# A nanobody against an IclR-type helix-turn-helix domain

The surface we are looking at is made of two helices and the loops beside them, with acidic and basic side chains set around an aromatic patch. It belongs to our target, an HTH iclR-type domain-containing protein from Bacillota, and the binder covering it is a nanobody.

Here is the target: MNGEGTKTIVRSVARALDIVYFIANADQAPSFTAIQKETGIPKSSLSNLLKELVYREYIEYDSVHKGYRAGRTLIVLSATIINKKDINHLFSIQKKFTI

And here is the starting nanobody: EVQLVESGGGVVQPGGSLRLSCAASGFIFRLYAMYWYRQAAGIERELIASIAMYGHTNYVDSVKGRFTISRDNSENTMYLQMNSLRAEDTGLYYCARTRPINSGSFGGDGGVEFYWGQGTLVTVSS

Modelled complex:
């Protein structure tokens, strides 16, 4: 079934975001098979999603451990977001940083 | 820490129904496939049903059409509705989630390890 059950969503975007989230939170790099089992996505569709995520460096494939781990794109984006907030907040928004 | 707590087991007559629940905590529930296993006396645990992240289900042939696995991500709970119960369904029912492989595993084939609940006993007897 497509994603019409609960609300109108773009299925491929939702899947890609959830896959990145799953990989980033995994204690060890999950294999293709592990991701397929967790998501239930057909193998050809999953292969295409993972190829796109690797191409954009949201994830990377570790050929030694035969699994996927978080790529550098999210680290770079997060650092950019954090740095912009530090500069812009003297007038209306109080920034809180907990160490 | 990952915690899985099964409930809903009991004694029921053949043809009866039970609904098992698995309450999960210590992880982001919606991001994981969930599994039901059962273990009859003297036998290894056997997978009976699974439900993937987006709801795709699988069943072993012996329970197809009688058992229904489901999940409620807002309550972090998985369910197993068991209808038309038979004497051979008697056993200890476990919910499970995959566990990262370090070394050592069930059975030694190196496939998949799981976090397990304590199990809930189902007895089907006349």
């Amino acid at each position: 079934m497509n994603g019409e059950g609960t609300k109108t969503i773009v299925r491929s975007v939702a899947r890609a975001l959830d896959i990145v989230y799953f990989i980033a939170n995994a204690d060890q790099a999950p294999s293709f098979t592990a991701i397929q089992k967790e998501t239930g996505i057909p193998k050809s569709s999953l292969s295409n999603l993972l190829k796109e995520l690797v191409y954009r460096e949201y994830i990377e494939y570790d050929s030694v451990h035969k699994g996927y781990r978080a790529g550098r794109t999210l680290i770079v984006l997060s650092a950019t977001i954090i740095n912009k907030k530090d500069i812009n907040h003297l007038f209306s928004i109080q920034k809180k940083f907990t160490i | 820490e990952v915690q899985l707590v099964e409930s809903g087991g009991g004694v029921v007559q053949p043809g009866g129904s039970l609904r098992l629940s698995c309450a999960a905590s210590g992880f982001i529930f919606r991001l994981y496939a969930m599994y039901w296993y059962r273990q009859a006396a003297g036998i290894e645990r056997e997978l009976i049903a699974s439900i993937a992240m987006y709801g795709h289900t699988n069943y072993v042939d012996s329970v197809k059409g009688r058992f229904t696995i489901s999940r409620d991500n807002s309550e972090n709970t998985m369910y197993l509705q068991m209808n038309s119960l038979r004497a051979e369904d008697t056993g200890l029912y476990y919910c499970a989630r995959t566990r990262p492989i370090n070394s050592g595993s069930f059975g030694g084939d190196g496939g998949v390890e799981f976090y397990w609940g304590q199990g809930t006993l189902v007895t089907v007897s006349s």

Nobody has measured binding here: every structure and every outcome is a computed prediction. Residues are numbered sequentially along each chain, without an antibody numbering scheme. Each candidate is made from, and compared with, the best design so far, which I call the reference.

## The rim of CDR2 and the CDR3 loop

We begin with p.His56Gln, which shows a predicted gain in affinity over the starting design. In CDR2, the histidine only grazes the target's Gly40, whereas glutamine settles against it. Glycine leaves its backbone exposed, and a flexible side chain may fit there more easily than a ring. This candidate becomes the reference.

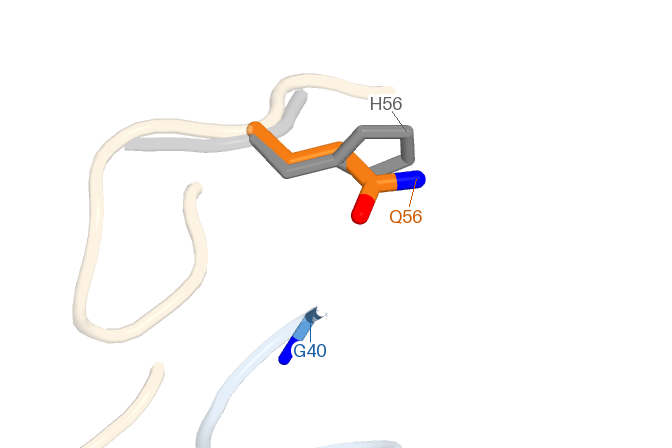
Here is p.His56Gln beside target Gly40, with the old side chain gray, the new one orange and the target blue. These views use one predicted model apiece and draw its polar contacts as dashes; the text goes by what most predictions agree on, which may be fewer bonds.

The p.Phe106Thr candidate seems, in the model, to bind about as strongly as the reference. This CDR3 phenylalanine lies against target Phe22, Gln28 and Pro30, while threonine merely brushes target Ser31. Binder Ser105 also loses its hydrogen bond to the backbone of target His65. Those contacts apparently contribute little, and the reference stays.

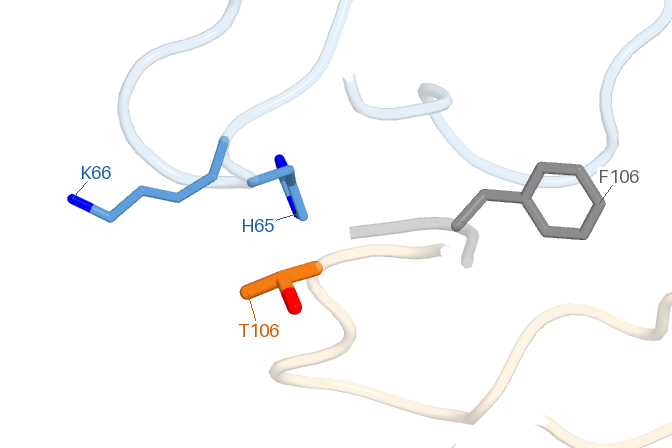
We see p.Phe106Thr with target His65 and Lys66, the old binder laid onto the new pose.

Following p.Ile101Ser, the target is expected to be bound about as well as by the reference. The backbone hydrogen bond from this CDR3 position to target Gln28 fades to a light touch, and binder Ser105 again loses its bond. Binder Phe106 gains contact with target Ala26, which may compensate. We keep isoleucine.

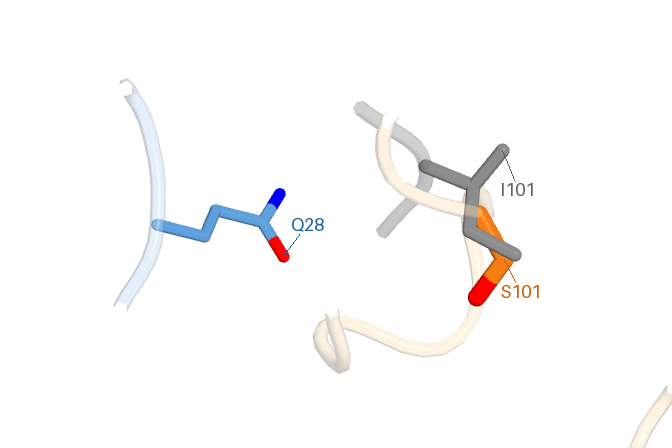
This is p.Ile101Ser beside target Gln28.

Computationally, the candidate carrying p.Thr98Ile binds less favorably than the reference. Threonine, at the base of CDR3, hydrogen-bonds to target Glu38; with isoleucine, the model cannot place the binder reliably. A purely hydrophobic side chain is plausibly a poor neighbor for this charged patch.

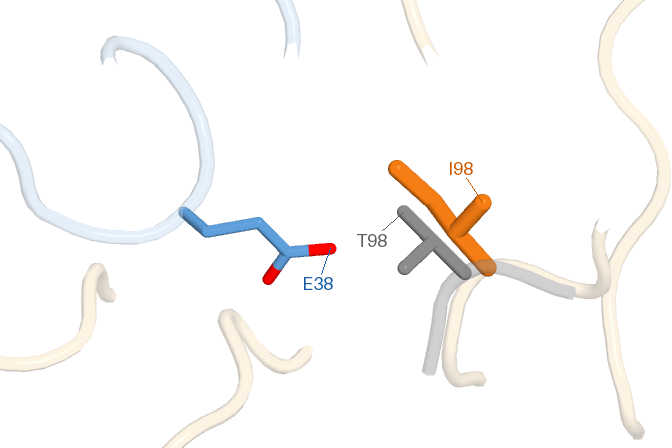
Here p.Thr98Ile appears with target Glu38.

## CDR1 and CDR2 across the helices

Compared with the reference, p.Tyr54Asp shows a large loss of predicted affinity. The CDR2 tyrosine rests against target Arg15, Asp18, Thr39 and Ile41, and hydrogen-bonds to that same Asp18. The variant has no dependable pose. Aspartate probably both empties the space between the helices and brings a negative charge near another.

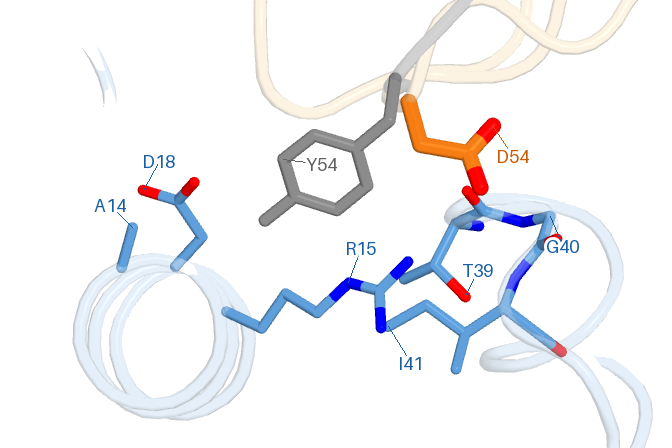
The p.Tyr54Asp variant is laid onto the earlier pose, among target Arg15, Asp18, Thr39 and Ile41.

It seems from the prediction that p.Tyr54Leu binds far less strongly than the reference. Again the binder's placement is uncertain. Leucine is uncharged, so repulsion cannot be the whole story. I infer that this site favors tyrosine's broad ring, its hydroxyl, or both.

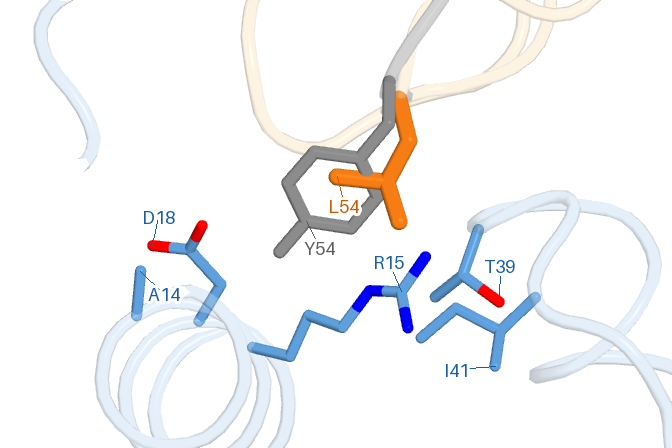
The p.Tyr54Leu variant is laid onto the earlier pose, with target Arg15, Asp18, Thr39 and Ile41.

Following p.Arg30Tyr together with p.Ala52Ser, predicted binding is far worse than for the reference. In CDR1, Arg30 forms a salt bridge with target Asp18, while Ala52 in CDR2 skims the target from Lys37 to Gly40. No clear arrangement emerges for the variant. Losing the charge pair is a likely cost, but we cannot separate the edits.

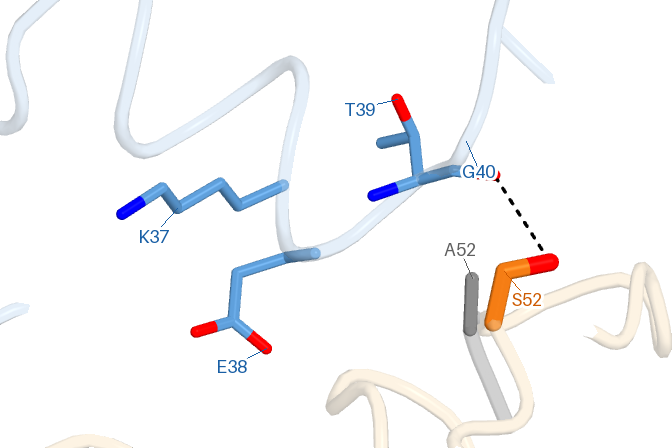
This view shows p.Ala52Ser beside target Lys37, Glu38, Thr39 and Gly40.

Computationally, the candidate with p.Gln56Lys and p.Arg99Lys compares unfavorably with the reference. It replaces the glutamine lying against target Gly40 and a CDR3 arginine that has no lasting target contact. The new pose is unreliable. Lysine may suit the rim poorly, or arginine may support its own loop; the contacts do not decide.

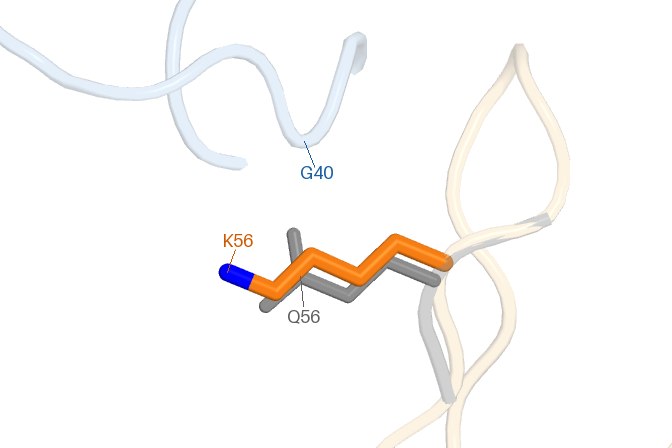
This view shows p.Gln56Lys beside target Gly40.

Against the reference, p.Leu31Phe shows a loss of predicted affinity. Both side chains at this CDR1 position meet target Asp18, Tyr21 and Phe22. Elsewhere, binder Ile28 gains contact with target Asn25, but binder Ile101 and Ser105 lose their hydrogen bonds to target Gln28 and His65. Perhaps the bulkier ring is accommodated at the expense of CDR3.

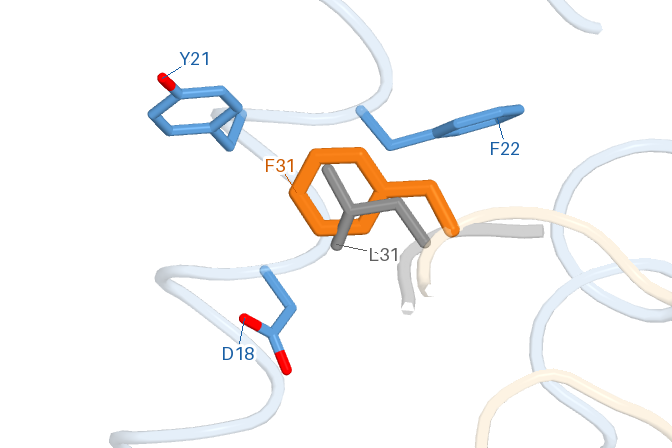
Here p.Leu31Phe faces target Asp18, Tyr21 and Phe22.

The candidate combining p.Ala52Tyr and p.Tyr54Ser seems, as modelled, to bind far less strongly than the reference. It cannot be positioned with confidence. Serine removes the ring that spans the helices, while tyrosine may crowd the spot where alanine lightly meets the target. Either could hurt, though the result fits the other replacements of binder Tyr54.

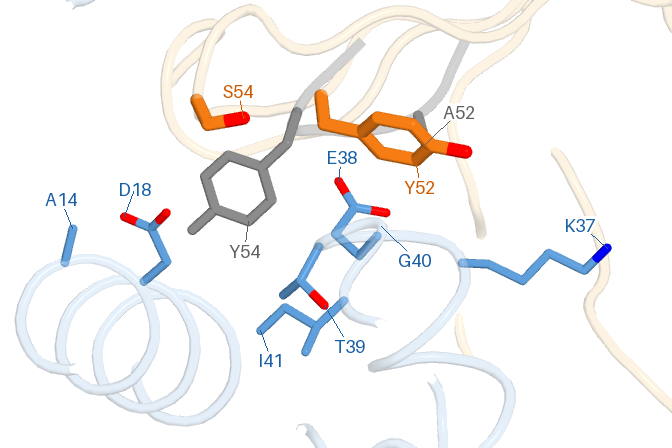
We see p.Ala52Tyr and p.Tyr54Ser with target Ala14, Asp18 and Lys37 through Ile41.

## CDR3 along the helix and its adjoining loop

Following p.Thr98Arg, the target is predicted to be bound better than by the reference. The pose shifts, and the hydrogen bond to target Glu38 gives way to packing against target Lys37. Binder Ile101 and Ser105 lose their hydrogen bonds, and binder Phe106 leaves target Phe22. Arginine and lysine can touch along their carbon chains, but both are positive, so the contacts do not readily explain the gain. We carry this edit forward alongside binder Gln56.

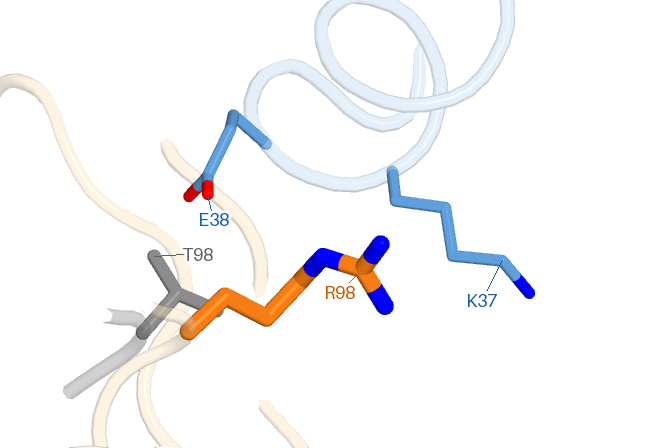
This is p.Thr98Arg beside target Lys37 and Glu38.

Computationally, p.Tyr115His binds less favorably than this new reference. The tyrosine, at the end of CDR3, just reaches target Asp27; histidine makes no consistent contact, and the binder moves. So faint a contact explains little, and the tyrosine may instead help support the loop.

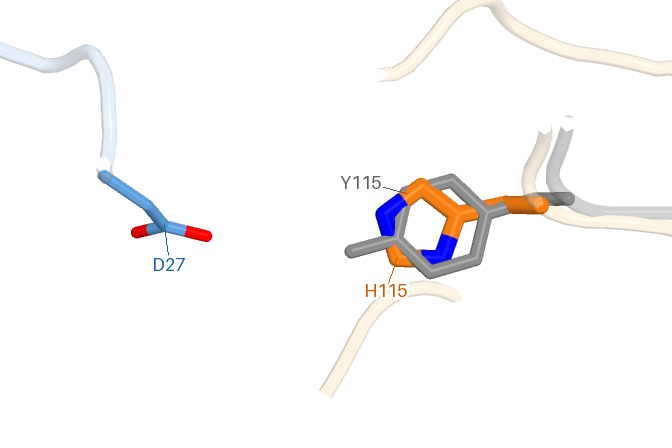
Here p.Tyr115His appears with target Asp27.

Relative to the reference, p.Pro100Ser shows a large drop in predicted affinity. The CDR3 proline sits against target Gln28, which serine hardly reaches. In the shifted pose, binder Ile101 gains contact with target Phe22, Pro30 and Ala34, while binder Leu31 loses target Phe22. A small, flexible residue may hold the loop poorly here. Notice that new contacts need not mean a better design.

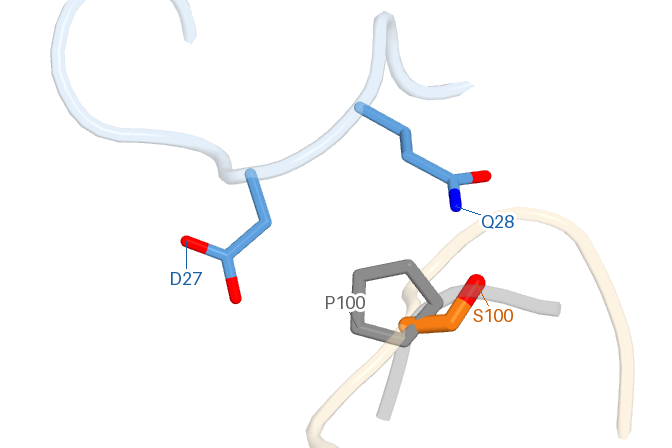
This is p.Pro100Ser beside target Asp27 and Gln28.

The candidate with p.Pro100Tyr and p.Phe106Asp seems, by prediction, to bind more strongly than the reference. The binder shifts again. Where proline meets target Gln28, tyrosine lies against target Ala34 and Glu38 and hydrogen-bonds to the glutamate. Binder Phe106 has no stable partner in the reference, whereas aspartate contacts target Thr33.

Binder Gln56 now hydrogen-bonds to the backbone of target Thr39, and binder Ser103 to target Gln28 and the backbone of target Ala29. A ring tipped with a hydroxyl plausibly suits this helix face, but the credit belongs to the pair. Both edits enter the reference.

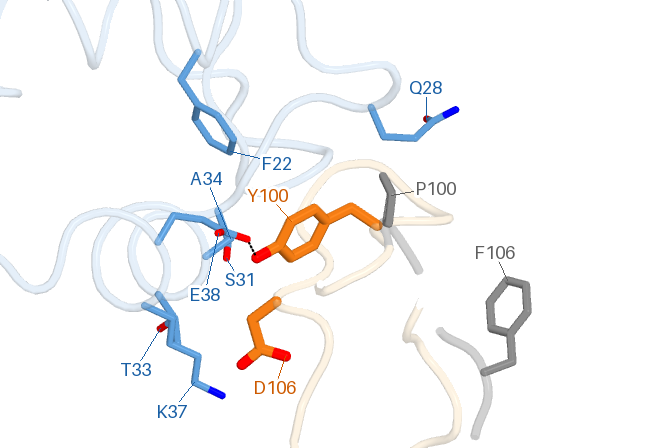
We see p.Pro100Tyr and p.Phe106Asp with target residues including Gln28, Thr33, Ala34 and Glu38.

## The helix end and the tip of CDR3

Following p.Met53Arg, expected binding is far worse than for the reference. This CDR2 methionine nestles against target Glu38 and Thr39, with a backbone-to-backbone hydrogen bond to the glutamate. With arginine, the model finds no trustworthy pose. Despite the nearby acid, the position appears to call for nonpolar packing.

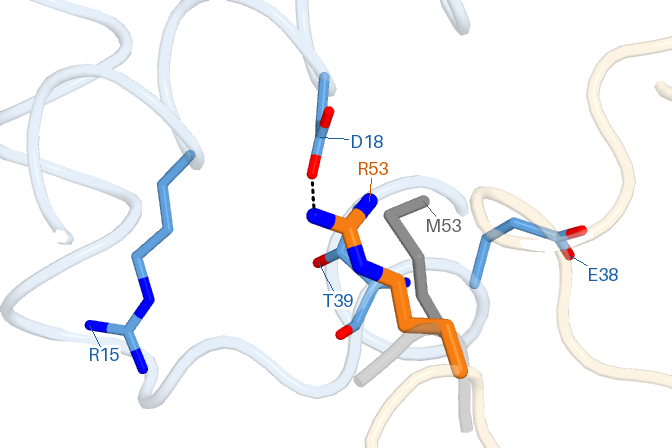
Here p.Met53Arg sits among target Arg15, Asp18, Glu38 and Thr39.

Computationally, the candidate carrying p.Ser105Arg and p.Gly108Glu binds less favorably than the reference. In CDR3, position 105 trades faint contact with target Ser31 and Ala34 for faint contact with target His65, and position 108 loses its slight touch on target Lys37. Binder Asn102 gains a backbone hydrogen bond to target Gln28, but binder Leu31 and Asp106 lose their packing against target Phe22 and Thr33. That may be the cost, though neither edit is isolated.

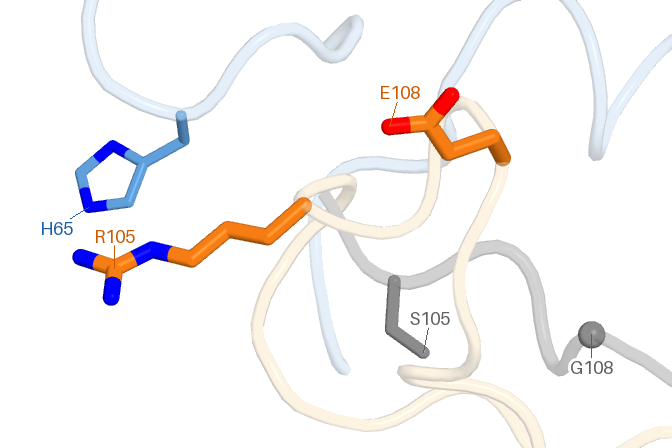
We see p.Ser105Arg and p.Gly108Glu with target His65, the old binder laid onto the new pose.

Compared with the reference, p.Met53Asn shows a large loss of predicted affinity. Asparagine keeps the backbone bond to target Glu38 and the contact with target Thr39, but no longer packs against the glutamate. Binder Gln56 loses its bond to target Thr39, although binder Ala52 now rests on that residue and binder Tyr54 bonds to the backbone of target Ala14. Taken with arginine, this suggests that methionine's long, nonpolar side chain matters.

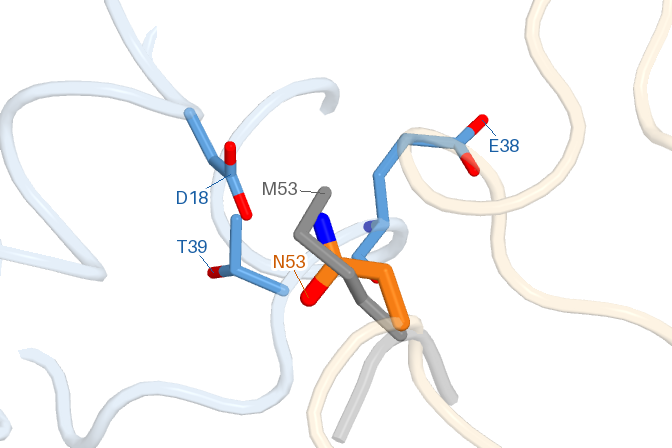
This is p.Met53Asn beside target Asp18, Glu38 and Thr39.

## The whole interface

The best design in the series carries p.His56Gln, p.Thr98Arg, p.Pro100Tyr and p.Phe106Asp, and is predicted to bind far better than the start, in a confidently modelled pose.

Here is its sequence: EVQLVESGGGVVQPGGSLRLSCAASGFIFRLYAMYWYRQAAGIERELIASIAMYGQTNYVDSVKGRFTISRDNSENTMYLQMNSLRAEDTGLYYCARRRYINSGSDGGDGGVEFYWGQGTLVTVSS

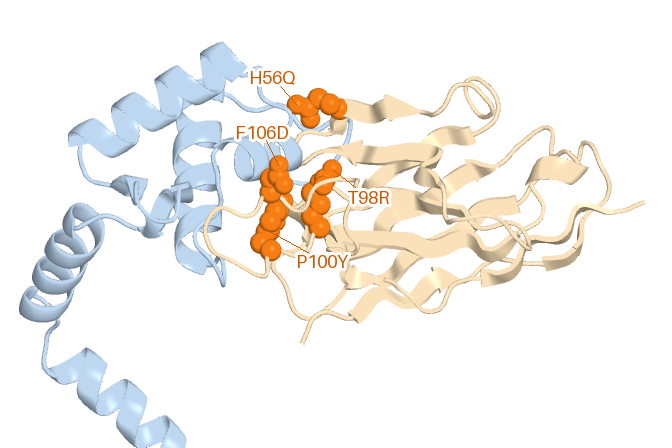
The whole complex shows the target in pale blue, the binder in pale orange and the side chains that differ from the start as orange spheres.

So what does this target want? In the binder's CDR2, the predictions favor tyrosine at 54, bridging the helices and bonding to target Asp18, methionine at 53 against target Glu38 and Thr39, and a neutral glutamine at 56 beside target Gly40. In CDR1, they favor leucine over phenylalanine at 31, against the target's aromatic patch. Binder Arg30, paired with target Asp18, and the small binder Ala52 look worth keeping, though neither is changed alone.

In CDR3, they favor arginine at 98, for unclear reasons, and tyrosine at 100 together with aspartate at 106, along the target helix from Thr33 to Glu38. Binder positions 101 and 106 tolerate small polar residues in the earlier pose. The predictions advise against isoleucine at binder position 98 and histidine at 115, and most strongly against serine at 100, a polar or charged replacement at 53, or giving up the tyrosine at 54.